# Designing a minibinder for an FtrD-like domain

The target is the membrane iron-sulfur containing protein FtrD-like domain-containing protein from a Peptococcaceae bacterium.

Target sequence: MSSGGELIINKEDITKTASFYPYESNGTYMEIIAVRANDDTVRTALNTCQVCYSSGRGYYEQLGDVLICNNCGNQFTIDQIEKIKGGCNPVPILDDMKTENDDQIAINAESLAAFEPLFANWKR

Starting binder sequence: GNHYHYLNPKEMSFEHFREFAEDLMTEDEAREVMRLIREVIGAGGVSNRRLLRRLRRYARRAMKRNGYSENAADDFMDIIKEFIEHQ

Backbone model:
Amino acid sequence: MSSGGELIINKEDITKTASFYPYESNGTYMEIIAVRANDDTVRTALNTCQVCYSSGRGYYEQLGDVLICNNCGNQFTIDQIEKIKGGCNPVPILDDMKTENDDQIAINAESLAAFEPLFANWKR
Amino acid sequence: GNHYHYLNPKEMSFEHFREFAEDLMTEDEAREVMRLIREVIGAGGVSNRRLLRRLRRYARRAMKRNGYSENAADDFMDIIKEFIEHQ
Repeated sequence: MSSGGELIINKEDITKTASFYPYESNGTYMEIIAVRANDDTVRTALNTCQVCYSSGRGYYEQLGDVLICNNCGNQFTIDQIEKIKGGCNPVPILDDMKTENDDQIAINAESLAAFEPLFANWKR
Repeated sequence: GNHYHYLNPKEMSFEHFREFAEDLMTEDEAREVMRLIREVIGAGGVSNRRLLRRLRRYARRAMKRNGYSENAADDFMDIIKEFIEHQ
């Protein structure tokens, strides 16, 4: 489990089945989703959302090509990750929060630290 | 900026909260939620149970009209209360 530094994602490890990366930021456990979309890009998001994060059930599970929130039941396609803005969609990790080359995505530690409040009671 | 940022409800401005509400409901509905929020703040905050109930009822109905579950609507109301408490 990565802790306190950049979260490094090796793009060759990422398939259309979502990977959930455990991470710790200042004692706060969180999970980052990485998954390959139909356009062959790797999409990144938090395993929680801005509405359901305090519910203890505000995390996603994959069924086919959708992520489903365990609290509200709303579904989001893999292709929608990073592309739509919405209260119940997985919180996107956008280009200003990470660097990307042909082999890796490196998500900024300070960006991950800013998400700590979302993970205080997101999953029981 | 011009990219998506999570903001803690304790740190949101009224404009940021309105934008958040517009992700969950129509612009007209979000405008009414913001009007009710300001009314609650001006009349004693979360201690004004009558006004808080009116806000809760409206926000829950708006969320449901826009396809959100009861659980999501309840969580949204908790976020509203936290926002109010920090204004």

All structures and binding changes here are computed predictions, not measurements.

## The helices facing target Val51

Trial 1. Is predicted binding weaker or stronger with tyrosine in place of the binder's Phe20 and phenylalanine in place of its Ala72?

Result: Weaker in the model, so the starting design remains the parent, the best design so far. Phe20, in helix 1, rests against target Gln50 and Val51, while Ala72, in helix 4, grazes target Val51, Asn71, Cys72 and Cys88. The variant has no reliable bound position. Crowding at position 72 is plausible, but either substitution could be responsible.

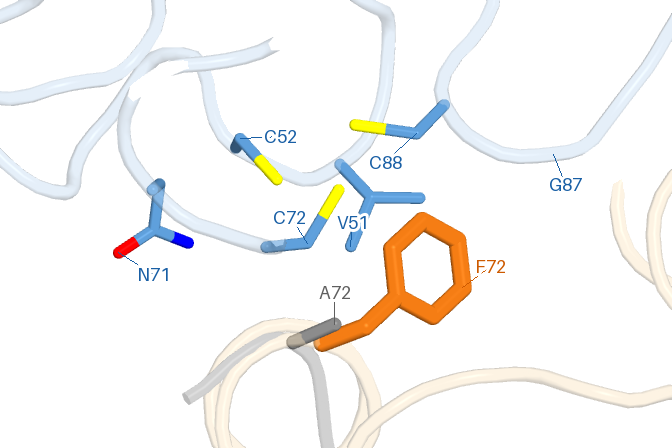
Phenylalanine (orange) in place of Ala72 (gray), with target residues including Val51, Cys72 and Cys88 in blue. Throughout, dashed lines are the polar contacts of just the one model drawn; some don't hold up in repeat predictions, and the text doesn't count them.

Trial 2. With serine in place of Asp75, would the binder be expected to hold the target more firmly?

Result: Yes, far more firmly in the prediction, and this becomes the parent. Both helix 4 residues touch target Val51 and hydrogen-bond to target Asn71, but serine may fit better because it puts less bulk and no charge beside the nonpolar valine. Elsewhere, binder Asn71 gains a backbone hydrogen bond to target Asn71, and binder Asp23 stops packing against target Lys85.

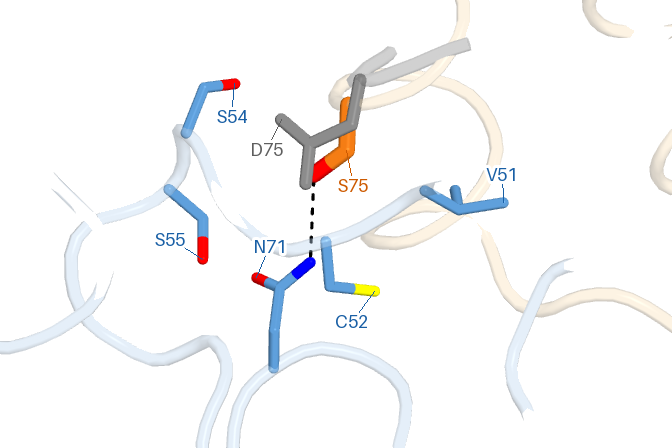
Serine in place of Asp75, near target Val51, Ser54 and Asn71.

Trial 3. Do glutamate in place of Asp23 and phenylalanine in place of Leu24 reduce the binder's predicted affinity?

Result: Yes, they reduce predicted affinity. In helix 1, position 23 trades its salt bridge with target Lys85 for hydrogen bonds to target Gln50 and the Gly87 backbone. Phenylalanine meets target Val51 and Gly87, as leucine does. The lost charge pair or the added bulk could explain the decline.

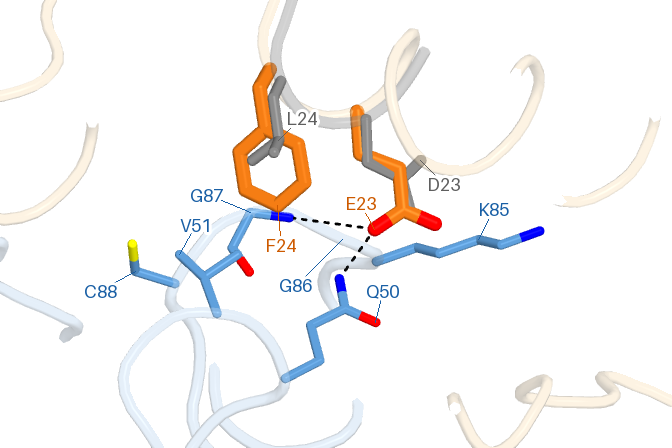
Glutamate in place of Asp23 and phenylalanine in place of Leu24, near target Gln50, Val51, Lys85 and Gly87.

## An outlying loop and the helix 4 face

Trial 4. Is the binder predicted to be weaker or stronger with threonine in place of Ser13?

Result: Neither, according to the model, so serine stays. Neither residue makes a lasting target contact from this loop, which probably leaves the extra methyl group with little to affect.

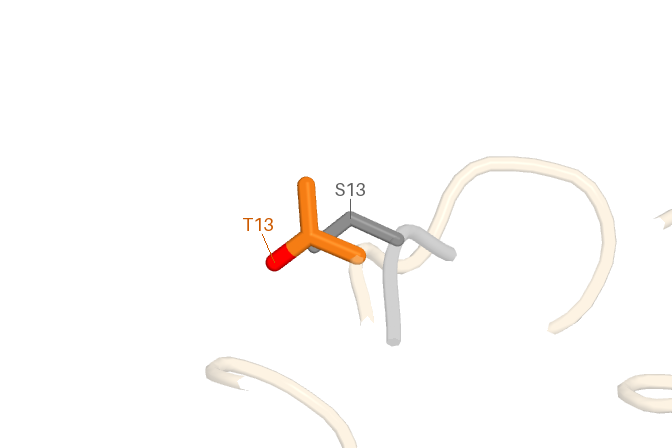
Threonine in place of Ser13, with no target residue close enough to show.

Trial 5. With lysine in place of Ala72 and glycine in place of Asp78, would the modelled binder hold on more firmly?

Result: No, the predicted hold is far weaker. In the parent, Ala72 lies close to target Val51, Cys72 and Cys88, and Asp78 brushes target Ser54. The variant cannot be placed with confidence. A long, charged lysine may not fit, and glycine may loosen helix 4, but the trial does not separate these effects.

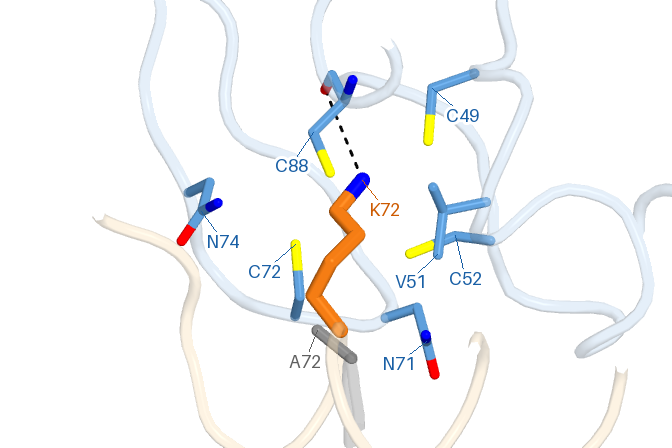
Lysine in place of Ala72, near target Cys49, Val51, Cys52, Cys72 and Cys88.

Trial 6. Does glycine in place of the binder's Asn71 reduce computed affinity?

Result: Yes, computed affinity falls. The backbone at this helix 4 position still hydrogen-bonds to target Asn71, but the side chain's packing and its hydrogen bond to that residue's backbone disappear. Lost contact and glycine's flexibility may both contribute.

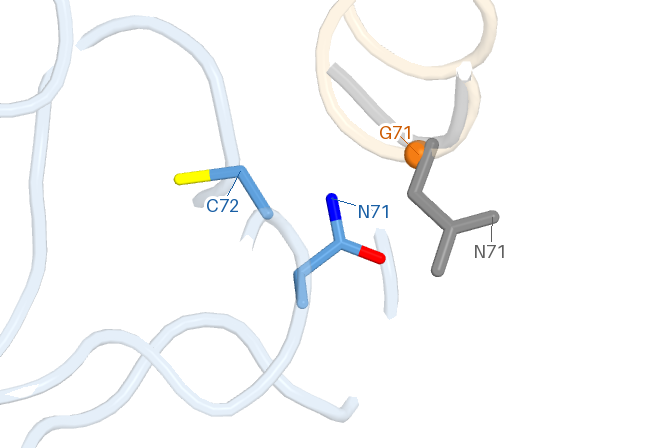
Glycine in place of binder Asn71, beside target Asn71 and Cys72.

## The N-terminal loop and the region around target Cys72

Trial 7. Weaker or stronger in the prediction: the binder with tyrosine in place of His3?

Result: Neither, as predicted binding is about the same, and histidine stays. This loop residue exchanges contact with target Asp96 for packing against target Lys85, Val91 and Pro92 and a hydrogen bond to the Gly86 backbone. The contacts do not explain why this brings no gain.

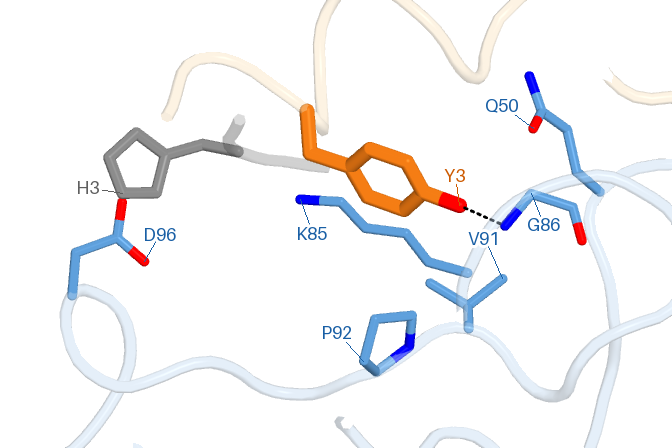
Tyrosine in place of His3, near target Lys85, Gly86, Val91, Pro92 and Asp96.

Trial 8. Would glycine in place of Ser69 give the binder a firmer predicted hold?

Result: No, a looser one is predicted. Serine, in the loop before helix 4, hydrogen-bonds to the backbone of target Cys72, whereas glycine keeps no consistent contact. Losing the hydroxyl and making the loop more flexible are both plausible costs.

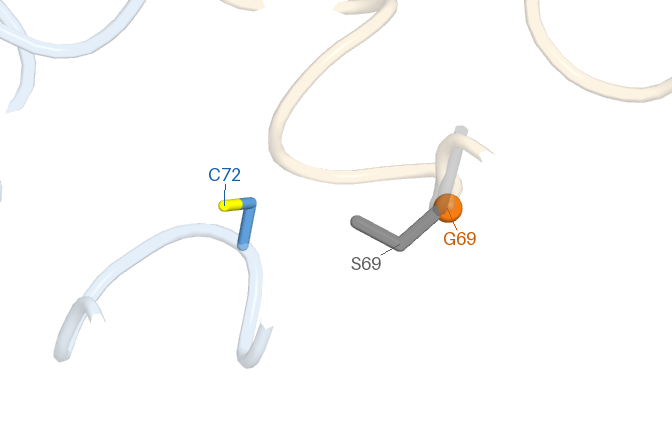
Glycine in place of Ser69, beside target Cys72.

Trial 9. Does glutamate in place of Leu7 reduce the binder's expected affinity?

Result: No, expected affinity is about unchanged, and leucine stays. Leu7 lies against target Gln50 and hydrogen-bonds to it through the loop backbone, while glutamate makes no persistent contact. These interactions appear dispensable in this parent.

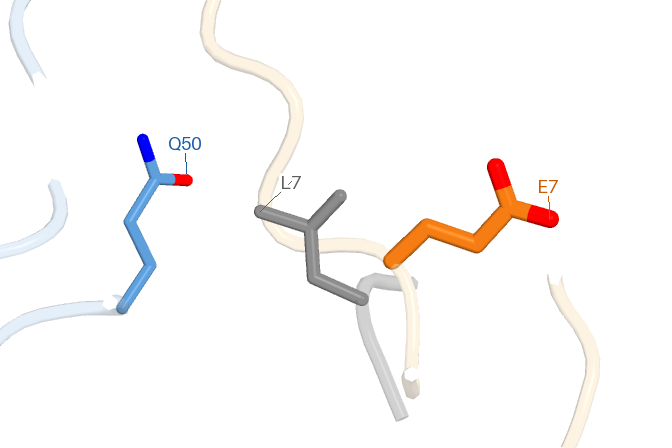
Glutamate in place of Leu7, near target Gln50.

Trial 10. Is modelled binding weaker or stronger with aspartate in place of the binder's Ala72?

Result: Far weaker in the model. Alanine only skims target Val51, Asn71, Cys72 and Cys88, yet this substitution alone leaves no dependable bound arrangement. The site probably has little room for a larger side chain and little to compensate a buried charge. A lightly contacting residue can still be hard to replace.

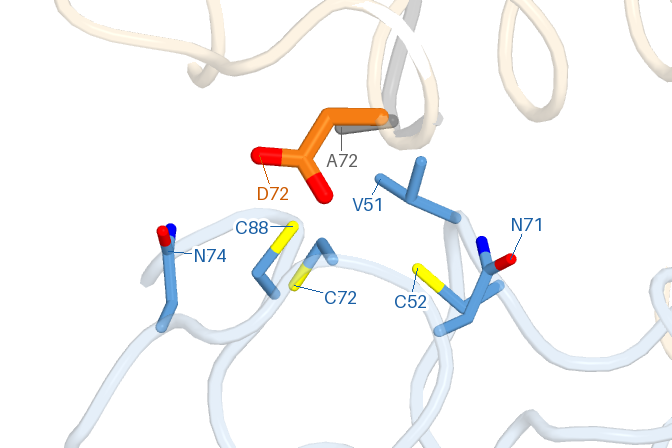
Aspartate in place of Ala72, overlaid on the parent's pose near target Val51, Cys52, Cys72 and Cys88.

Trial 11. With serine in place of its Asn71, would the binder be predicted to grip more firmly?

Result: No, less firmly in the prediction. Serine keeps the packing against target Asn71 and the hydrogen bond made by the binder's backbone, but loses the side-chain bond to the target's backbone. That loss may matter in this parent, as may serine's modest tendency to form helices.

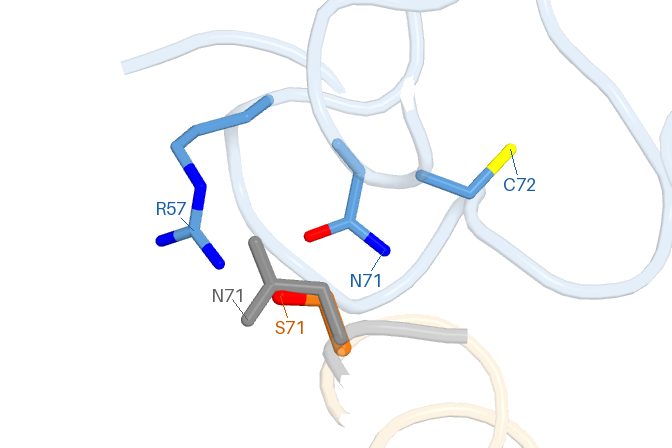
Serine in place of binder Asn71, near target Arg57, Asn71 and Cys72.

Trial 12. Does asparagine in place of Tyr6 reduce the binder's predicted affinity?

Result: No, it raises predicted affinity, and the variant becomes the parent. Tyr6 lies against target Gln50, Phe115 and Leu118 in the starting design, but by now only grazes target Ala114 and Pro117. Asparagine has no stable contact of its own. Its binder neighbours gain instead: Tyr4 hydrogen-bonds to target Asn89, His5 meets target Met97, and Leu7 meets target Val91. Removing the ring may let the loop settle more favorably.

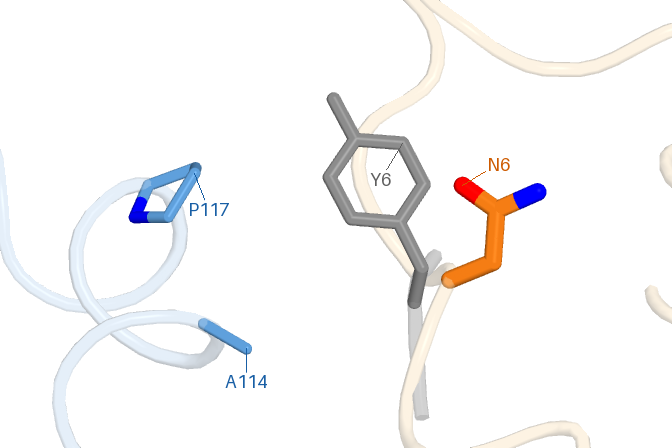
Asparagine in place of Tyr6, near target Ala114 and Pro117.

## The surface around target Val51, Ser54 and Asn71

Trial 13. Weaker or stronger in the model: the binder with glutamate in place of Asp23 and valine in place of Ile79?

Result: Weaker binding is predicted. Glutamate still touches target Gly86, but loses aspartate's hydrogen bond to target Gln50 and its packing and salt bridge with Lys85. In helix 4, the shorter valine reaches target Tyr53 but no longer Val51. The loop contacts gained in trial 12 also vanish, though binder Leu7 picks up target Phe115. Either change in side-chain length could be at fault.

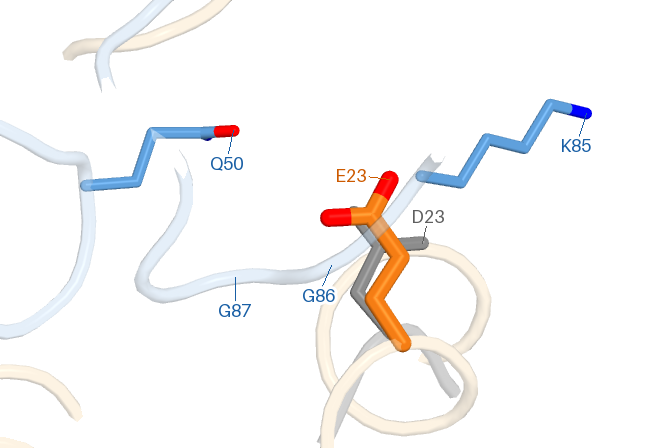
Glutamate in place of Asp23, near target Gln50, Lys85 and Gly86.

Trial 14. With alanine in place of Ser75 and valine in place of Glu82, would the binder be expected to hold more firmly?

Result: Yes, a firmer hold is expected, and both substitutions pass into the parent. Alanine stays against target Val51, gives up serine's hydrogen bond to target Asn71, and bonds through its backbone to target Ser54. Binder Ile79 also reaches that serine, while binder Ser69 loses its bond to target Cys72. Position 82 has no regular target contact before or after. Small, helix-favoring alanine is the likelier contributor, but it is not tested alone.

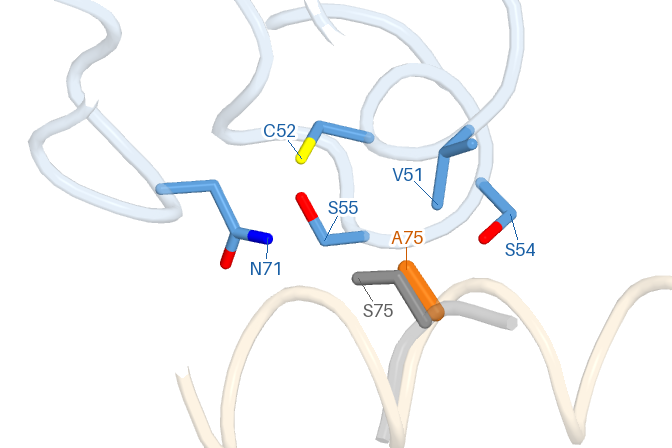
Alanine in place of Ser75, near target Val51, Ser54 and Asn71.

Trial 15. Does alanine in place of the binder's Asn71 reduce modelled affinity?

Result: No, modelled affinity stays much as it is, and asparagine is kept. Alanine retains the same contacts with target Asn71 as serine does in trial 11, and likewise lacks the side-chain hydrogen bond. Contacts therefore do not explain the difference. Alanine's preference for helices may compensate, although the parent has also changed.

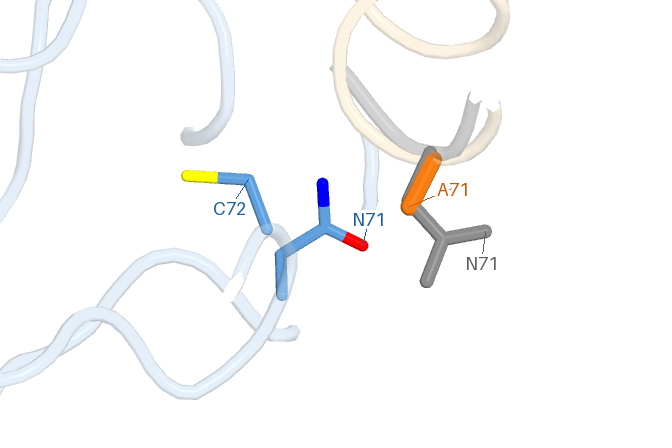
Alanine in place of binder Asn71, beside target Asn71 and Cys72.

Trial 16. Is computed binding weaker or stronger with tyrosine in place of the binder's Ile79?

Result: Computed binding is weaker. Tyrosine keeps contact with target Tyr53 and adds packing and a hydrogen bond with Gln50, but leaves Val51 and Ser54. Binder His3 and Asp23 lose their hydrogen bonds to target Gln50, and binder His5 loses its bond to target Asp96. The long ring may be displacing existing partners of the glutamine.

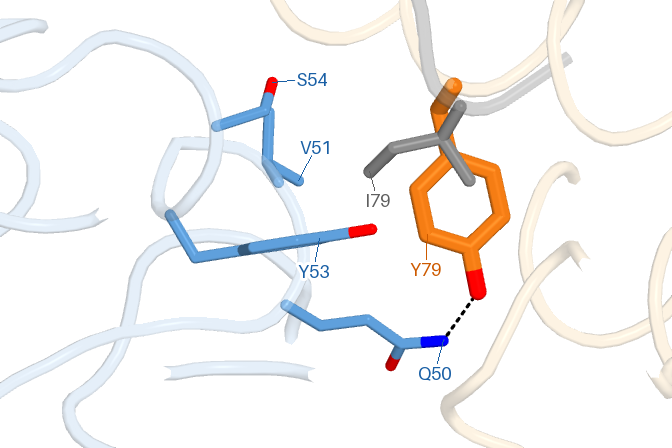
Tyrosine in place of Ile79, near target Gln50, Val51, Tyr53 and Ser54.

Trial 17. Would isoleucine in place of Ala75 give the binder a firmer predicted grip?

Result: No, a far weaker grip is predicted. Alanine fits against target Val51 with its backbone bonded to target Ser54, whereas the isoleucine variant has no trustworthy placement. The branched side chain probably keeps helix 4 from approaching closely.

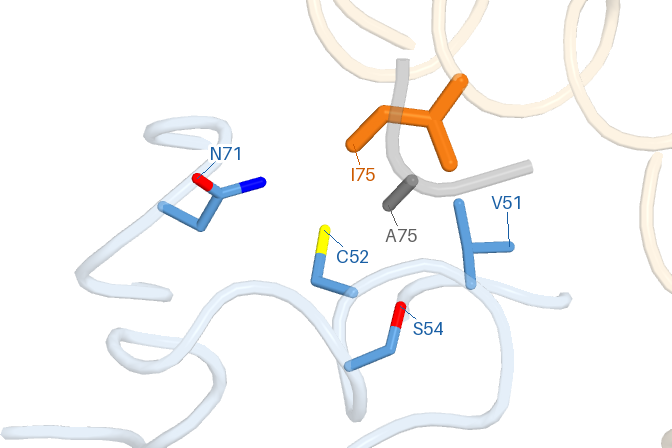
Isoleucine in place of Ala75, near target Val51, Cys52, Ser54 and Asn71.

Trial 18. Do tyrosine in place of Asn6 and serine in place of Ala75 reduce the binder's expected affinity?

Result: Yes, expected affinity drops sharply. Tyrosine adds only a glancing contact with target Gln50. Serine regains the hydrogen bond to target Asn71, but the backbone bond to target Ser54 goes. Binder Ile79 also leaves that serine, and binder Tyr68 loses its bond to the target Gly87 backbone. Binder Val82 is still present, so it does not sustain the gains alone, though the shares of the two reversions remain unknown.

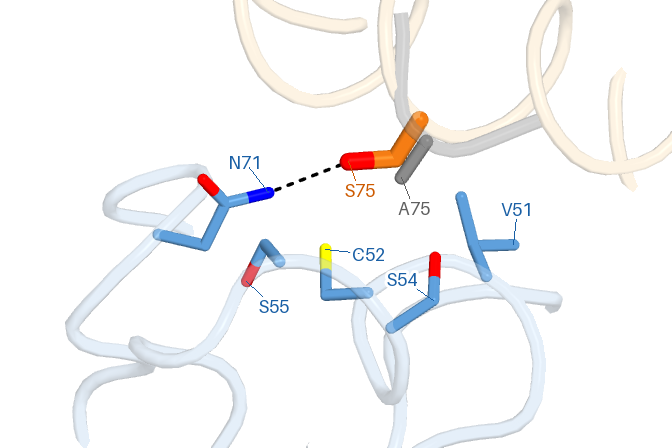
Serine in place of Ala75, near target Val51, Ser54 and Asn71.

## What this target wants from a binder

The best design comes from trial 14 and is predicted to bind far more strongly than the start, with a confidently modelled interface. It carries asparagine in place of Tyr6, alanine in place of Asp75 and valine in place of Glu82.

Final binder sequence: GNHYHNLNPKEMSFEHFREFAEDLMTEDEAREVMRLIREVIGAGGVSNRRLLRRLRRYARRAMKRNGYSENAADAFMDIIKVFIEHQ

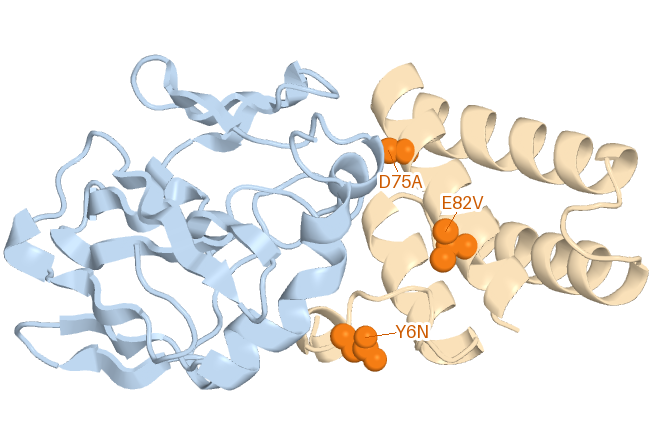
The final complex, with the target pale blue, the binder pale orange and side chains that differ from the start as orange spheres.

The predictions most clearly favor small, uncharged side chains where helix 4 approaches target Val51, with alanine at binder positions 72 and 75. Around them, binder Phe20, Leu24 and Ile79 provide nonpolar contact with the same valine, and Tyr68 covers target Gly87 and Cys88.

At the polar edges, the predictions favor keeping binder Asp23 near target Gln50 and Gly87, serine over glycine at position 69, and asparagine or alanine at position 71. In the N-terminal loop they favor asparagine over tyrosine at position 6, leaving binder His3, Tyr4, His5, Leu7 and Asn8 to make the contacts. Positions 3 and 7 tolerate the replacements tried.

The predictions argue against aspartate at binder position 72 or 75, isoleucine at 75, tyrosine at 79, and glycine or serine at 71. Large residues at 72, glutamate at 23 and valine at 79 also look unfavorable, though each is tested only alongside another substitution. Overall, they appear to reward a close fit of helix 4 more than added side-chain contacts.